# Side-chain substitutions in a nanobody against a Kitasatospora secreted protein

The target is a secreted protein from Kitasatospora, or possibly one domain of it.

Target sequence: MTTPLLLFVTLDGVNHPLASCRWVRYDPNGCATGSAPGTTAVDADTAATHFTSTRRDRAREHRRGVRYRLVALEEWREHVKPCLLGECTHQNAA

Starting nanobody, numbered sequentially along the chain: QVQLVESGGGLVQAEGSLRLSCLVSGDVESVIALGWYRQAPGKQREFVARIDDDGSTKYADSVRGRFTISKDNSKKTLYLQMGSLQPEDTAVYYCRLAGLLVYWGQGTQVTVSS

Modelled complex:
Amino acid sequence: MTTPLLLFVTLDGVNHPLASCRWVRYDPNGCATGSAPGTTAVDADTAATHFTSTRRDRAREHRRGVRYRLVALEEWREHVKPCLLGECTHQNAA
Amino acid sequence: QVQLVESGGGLVQAEGSLRLSCLVSGDVESVIALGWYRQAPGKQREFVARIDDDGSTKYADSVRGRFTISKDNSKKTLYLQMGSLQPEDTAVYYCRLAGLLVYWGQGTQVTVSS
């Protein structure tokens, strides 16, 4: 029997279990281009290493405007997942 | 890391059928959907069909009833069965995977002659 470690994050003043959140990779146009479970990392720098393994490539994408954000389940369902599925209003959402 | 390779395209007469395949290889994780898109010359790429991680499917209105998306997890292959093909279906068809990142294949040409 194991007791799992419960981690919480505060997003816009509201606490969320980390396991209910998702890390999202955004391109410069604001389109979601990837995702991972919230438990993948506790901060954006660590999350970025999961998506882009080398420091050089992470620096390059950051200069291009790629950003990583942790989003709560509601934002994931309403805005992020549809964008990853190609249903958002971004110019190159497909 | 992740590669998608489409096959099964070709030249077919109107009302004919084709089956497209997309072989998925590499370290695939956090997959939320697999799908097919197409792009005709001079047009924007458009959605054709999608299968989500829970097995649910969605189709563009222009292909509903004629096309069927499916997958075989043991073969790591996504399929698109295309029936009642029309010249308007002529396009390069692309496989898409939404997972850790969004991945695209290089495409396979489908040409429907009258």

All structures and outcomes here are computed predictions, and none comes from an experiment.

## Round 1: I32Y

I32Y, in the binder's CDR1, ranks far lower than the starting design. The isoleucine rests against target W76 and L84, both in helices. With tyrosine the complex cannot be modelled reliably, so we can only infer that this hydrophobic patch suits the more compact side chain.

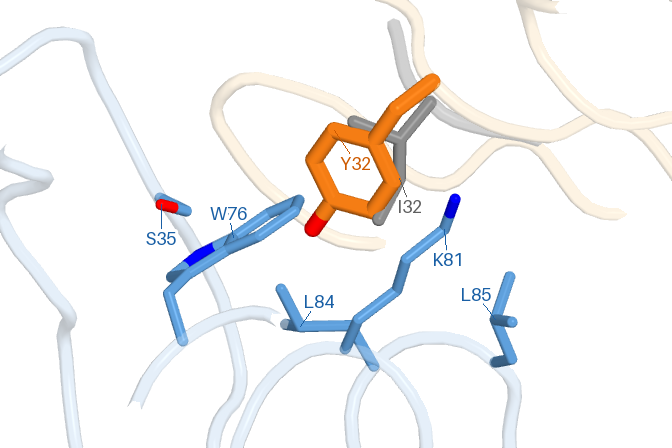
I32Y, with the old side chain gray, the new one orange, and target residues including W76, L84 and L85 blue. Each close-up shows one of several predicted models, with close polar atoms joined by dashes; the description keeps to bonds found in a majority of the models.

## Round 2: R96K

With R96K, in CDR3, predicted binding is weaker. Arginine hydrogen-bonds to the backbone of target L84, whereas lysine only grazes that residue, and the main-chain bond between binder G99 and target S35 also goes. The charge is unchanged, so the reach and geometry of the guanidinium group probably matter.

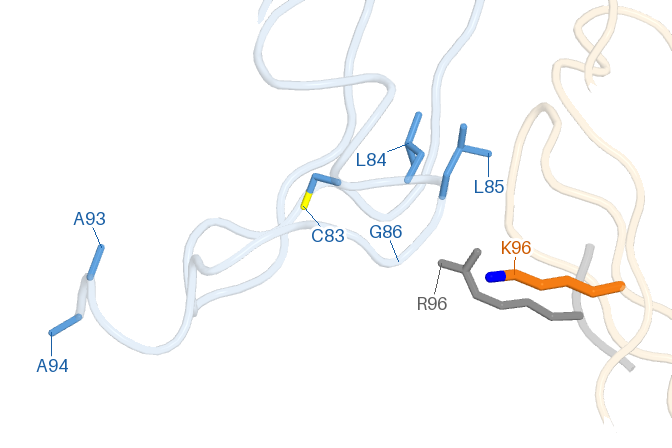
R96K beside target C83, L84, L85 and G86.

## Round 3: V102I

V102I, also in CDR3, is computed to be favorable and becomes the current lead. Valine pairs its backbone with that of target T33, a strand residue. Isoleucine instead shows close packing against T33, and its extra carbon plausibly improves the fit to the strand.

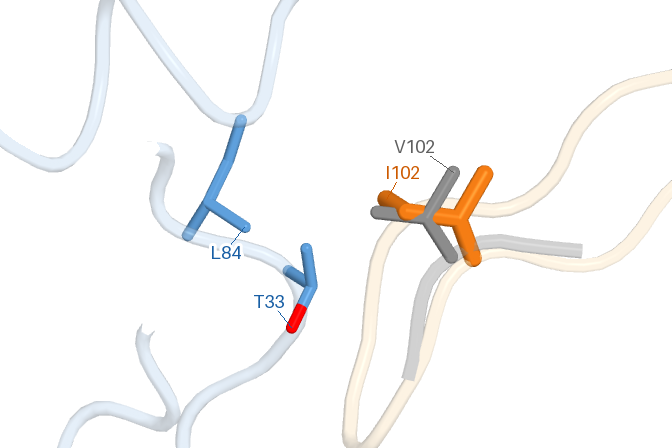
V102I with target T33 and L84.

## Round 4: D52E

Adding D52E in CDR2 increases predicted affinity, making V102I+D52E the current lead. Glutamate keeps aspartate's salt bridge to target K81 and also lies against target L85, so the longer chain seems to add nonpolar contact without sacrificing the charge pair. The hydrogen bond from binder E29 to target H50, seen in the starting design, also returns.

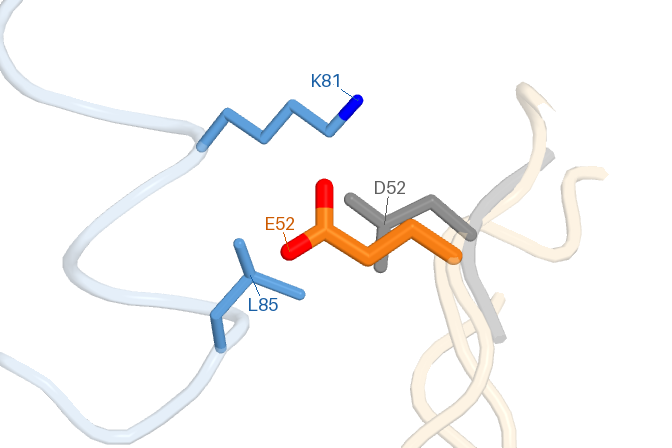
D52E with target K81 and L85.

## Round 5: I102F

I102F ranks lower than the current lead. In that design, binder I102 both presses on target T33 and makes a backbone hydrogen bond to it. Phenylalanine extends the packing to target L84 but gives up the bond, while binder E29 and L100 lose contact with target H50. The ring may be shifting CDR3 away from its strand pairing.

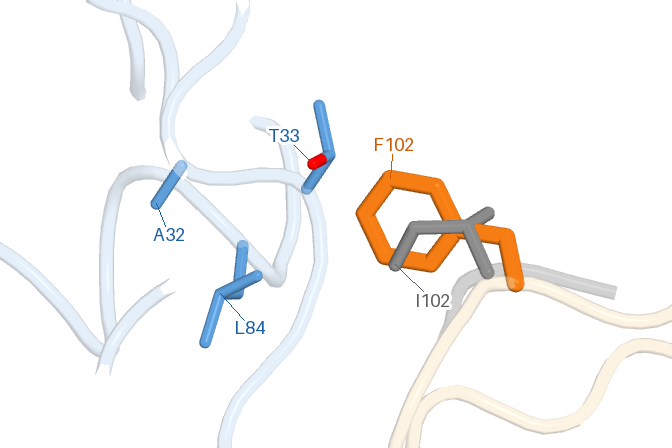
I102F near target A32, T33 and L84.

## Round 6: G99S

G99S, in CDR3, leaves predicted binding essentially unchanged and is not kept. Glycine's main-chain bond to target S35 gives way to a glancing contact with target G34 and S35. Binder I32 gains contact with target L85, which may offset the loss.

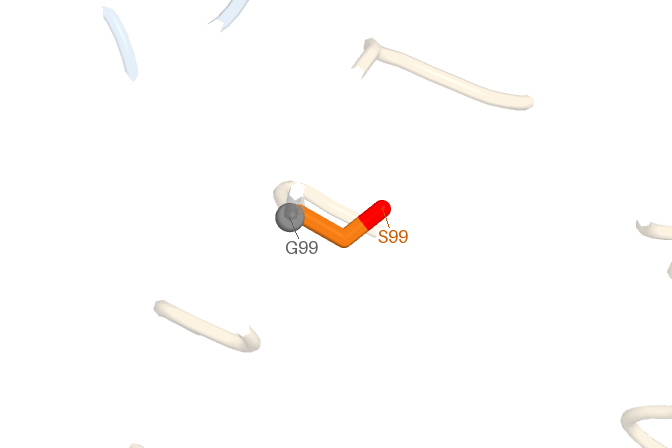
G99S, with no target residue close enough to be drawn.

## Round 7: G99F

For G99F, the predicted effect is negative. Phenylalanine merely brushes target S35, without glycine's hydrogen bond. Binder L101 now meets target F51 and binder I102 meets target L84, but the backbone bond to target T33 and the contacts with target H50 disappear. The loop appears to rearrange at a net cost.

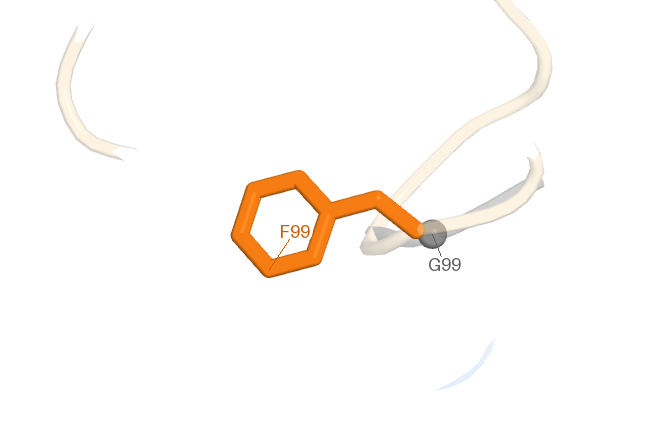
G99F, with no target residue near enough to show.

## Round 8: L100E

L100E, in CDR3, is computed to be unfavorable. Leucine lies against the rings of target H50 and F51. Glutamate keeps the backbone bond to target S35 but exchanges that packing for a hydrogen bond to H50, apparently a poor trade on an aromatic surface. Despite new packing nearby, binder E29, D53 and G99 lose their links to target H50, K81 and S35, respectively.

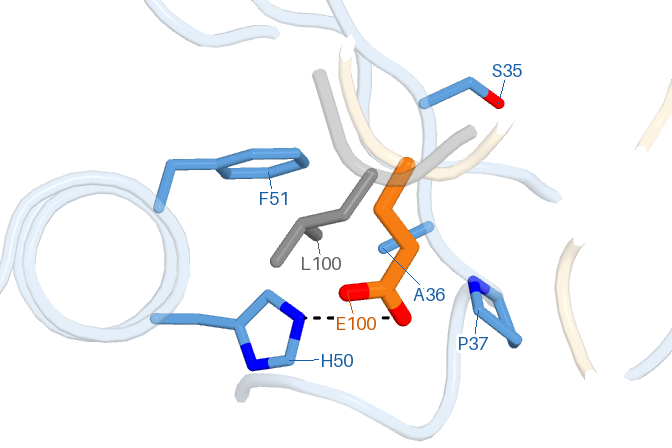
L100E among target S35, P37, H50 and F51.

## Round 9: R50P

Predicted binding with R50P, in CDR2, is weaker. Binder R50 runs along target L85 and forms a salt bridge with target E87. Proline makes no lasting contact, presumably because it lacks the reach, and the salt bridge from binder D53 to target K81 is lost too.

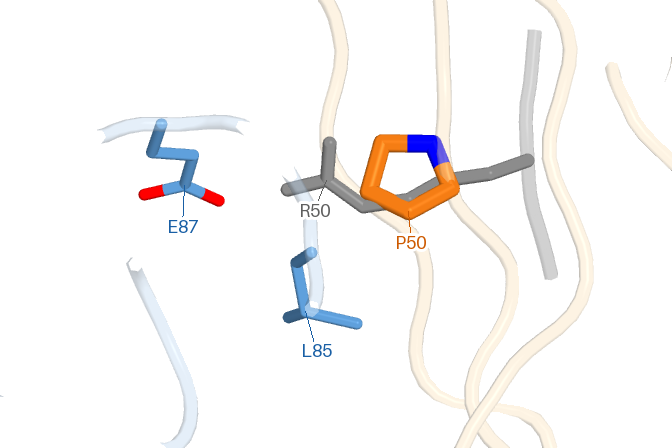
R50P with target L85 and E87.

## Round 10: R50Y

R50Y ranks about level with the current lead, so arginine stays. Tyrosine preserves the packing against target L85 and replaces the salt bridge to target E87 with a hydrogen bond, although binder D53 again parts from target K81. This suggests that a positive charge is dispensable if the side chain can both pack and donate a hydrogen bond.

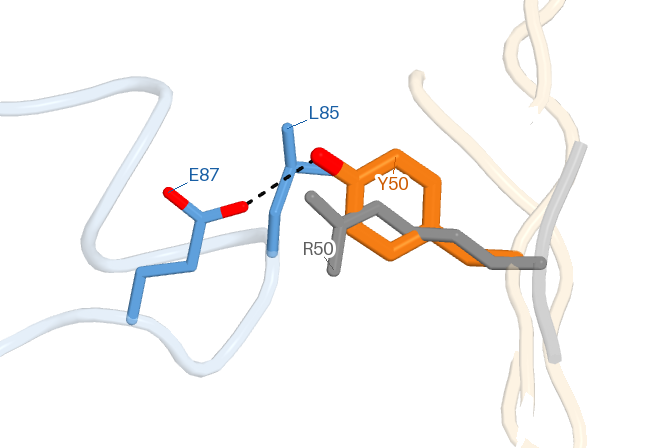
R50Y beside target L85 and E87.

## Round 11: R96G

With R96G, predicted affinity decreases sharply. Glycine cannot replace arginine's bond to the target L84 backbone and has no persistent contact of its own. Binder G99 also releases target S35, and binder E29 and L100 release target H50. Together with the lysine result, this suggests that R96 helps position the whole of CDR3.

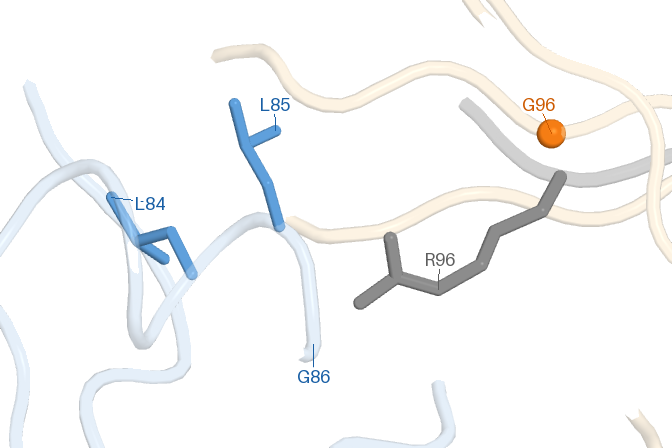
R96G near target L84, L85 and G86.

## Round 12: R50E

R50E is computed to be strongly unfavorable. Glutamate still leans on target L85, but the salt bridge to target E87 is gone, as is the one between binder D53 and target K81. Repulsion from E87 would explain why an acid fares worse here than proline, which simply lacks the contacts.

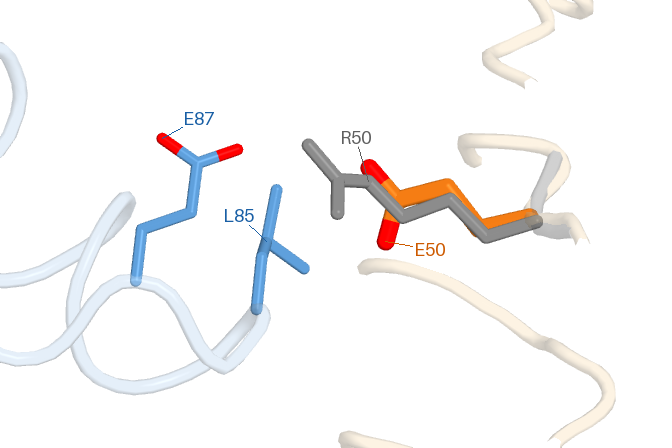
R50E alongside target L85 and E87.

## Round 13: I32M

I32M has a large negative predicted effect. Methionine retains isoleucine's contacts with target W76 and L84 and spreads onto target K81 and L85, while binder E29 and D53 lose their polar links to target H50 and K81. As with tyrosine, a longer side chain may disturb how the nanobody seats, even though this one touches more of the target.

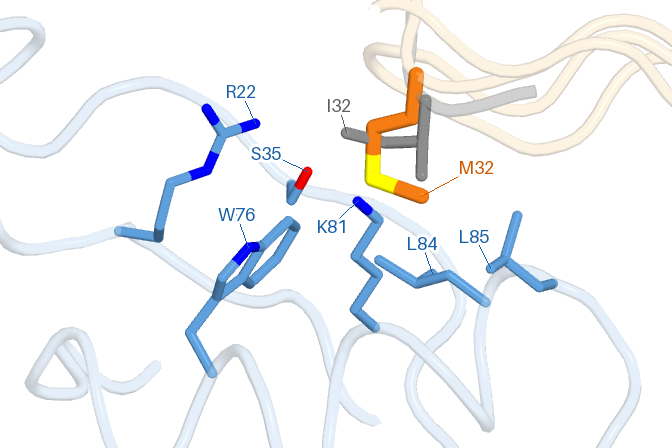
I32M among target W76, K81, L84 and L85.

## Round 14: G99T

G99T ranks far lower than the current lead. Glycine bonds to the backbone of target S35, but the threonine variant yields no dependable structure, so contacts cannot explain the drop. Since serine is tolerated and phenylalanine costs less, branching next to the backbone may matter more than size alone.

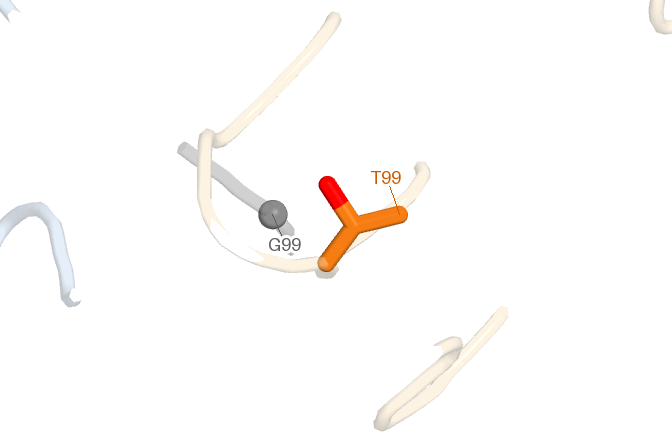
G99T, with no target residue within drawing distance.

## Round 15: I102L

The predicted effect of I102L is neutral, and isoleucine is retained. Leucine reproduces both the backbone bond and the packing at target T33. The site seems to accept either branching pattern in an aliphatic side chain of this size.

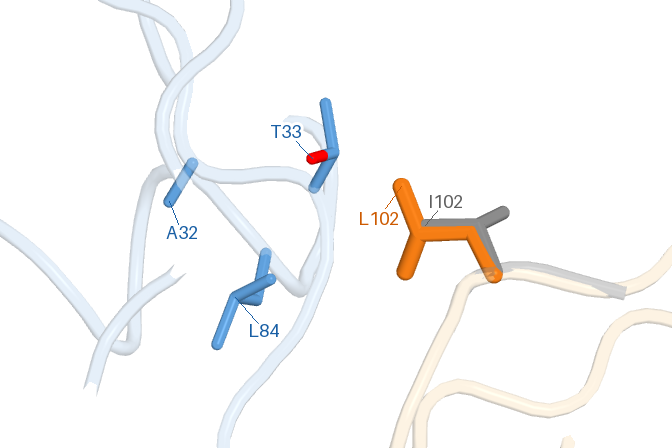
I102L with target A32, T33 and L84.

## Round 16: I102H

I102H makes predicted binding much weaker. Histidine leaves target T33 altogether and settles against target L84. Binder I32 and E52 gain some packing, but the hydrogen bonds from binder E29, R96 and G99 to the target are lost. A ring again seems to unsettle CDR3, and histidine's polarity may account for a greater penalty than phenylalanine's.

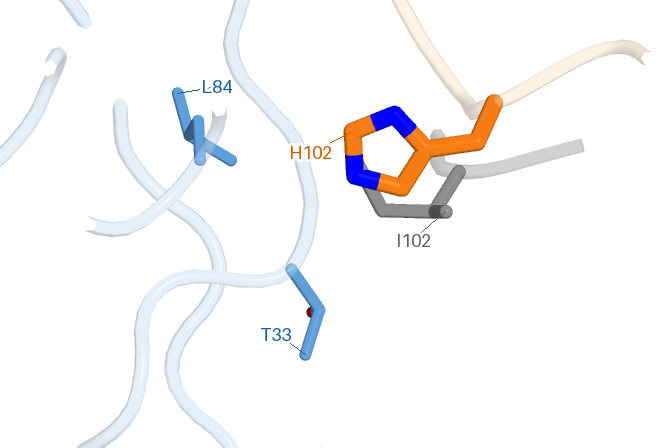
I102H beside target T33 and L84.

## Round 17: L100H

With L100H, predicted affinity decreases. Histidine keeps leucine's backbone bond to target S35 and its packing with target H50 and F51, and adds a hydrogen bond to the H50 backbone. Only binder E29's bond to target H50 is lost, so the contacts do not clearly explain the result. The cost of burying a polar group would fit both this and L100E.

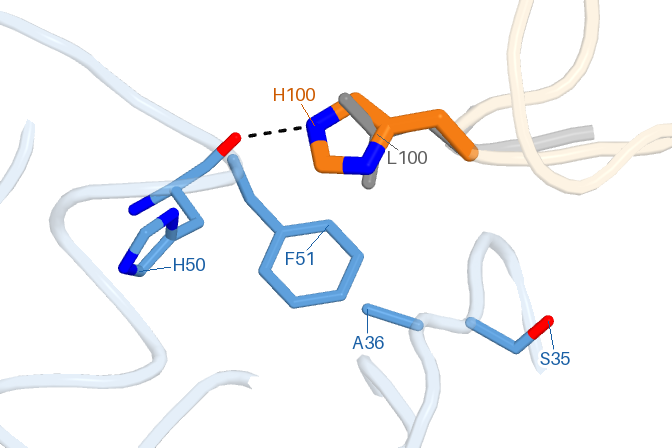
L100H with target S35, A36, H50 and F51.

## The final design and what the target wants

The best design is V102I+D52E, which ranks far higher than the start and has a confidently predicted interface.

Final sequence: QVQLVESGGGLVQAEGSLRLSCLVSGDVESVIALGWYRQAPGKQREFVARIEDDGSTKYADSVRGRFTISKDNSKKTLYLQMGSLQPEDTAVYYCRLAGLLIYWGQGTQVTVSS

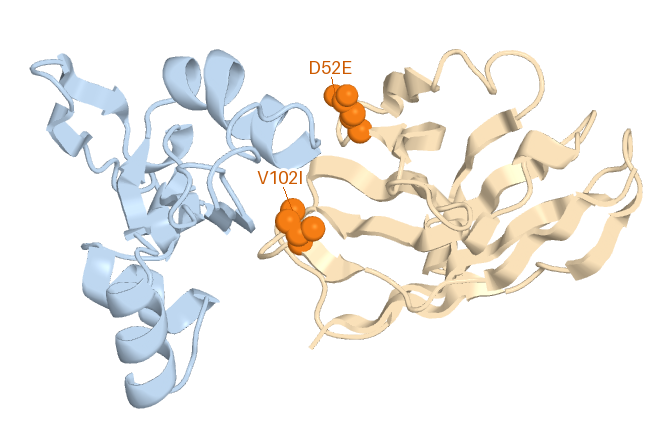
The final complex, with the target pale blue, the binder pale orange, and the side chains introduced by V102I+D52E as orange spheres.

The predictions favor a CDR3 that pairs its backbone with target T33 and S35 through binder positions 99, 100 and 102. Position 99 takes glycine or serine, but not phenylalanine and especially not threonine. At 100, leucine suits target H50 and F51 better than either polar replacement. Position 102 prefers isoleucine or leucine to the smaller valine or to a ring. Arginine at 96 secures the target L84 backbone, and lysine is no substitute.

In CDR1, the models prefer isoleucine at 32, against target W76 and L84, and strongly disfavor the longer methionine and tyrosine. Binder E29 adds a hydrogen bond to target H50.

In CDR2, the predictions favor side chains that lie along target L85 and end at a complementary partner: glutamate at 52 for target K81, and arginine or tyrosine at 50 for target E87. Proline and, above all, glutamate are disfavored at binder position 50. Binder D53 and K58 form further salt bridges to target K81 and E87, though their contributions, like that of E29, remain untested.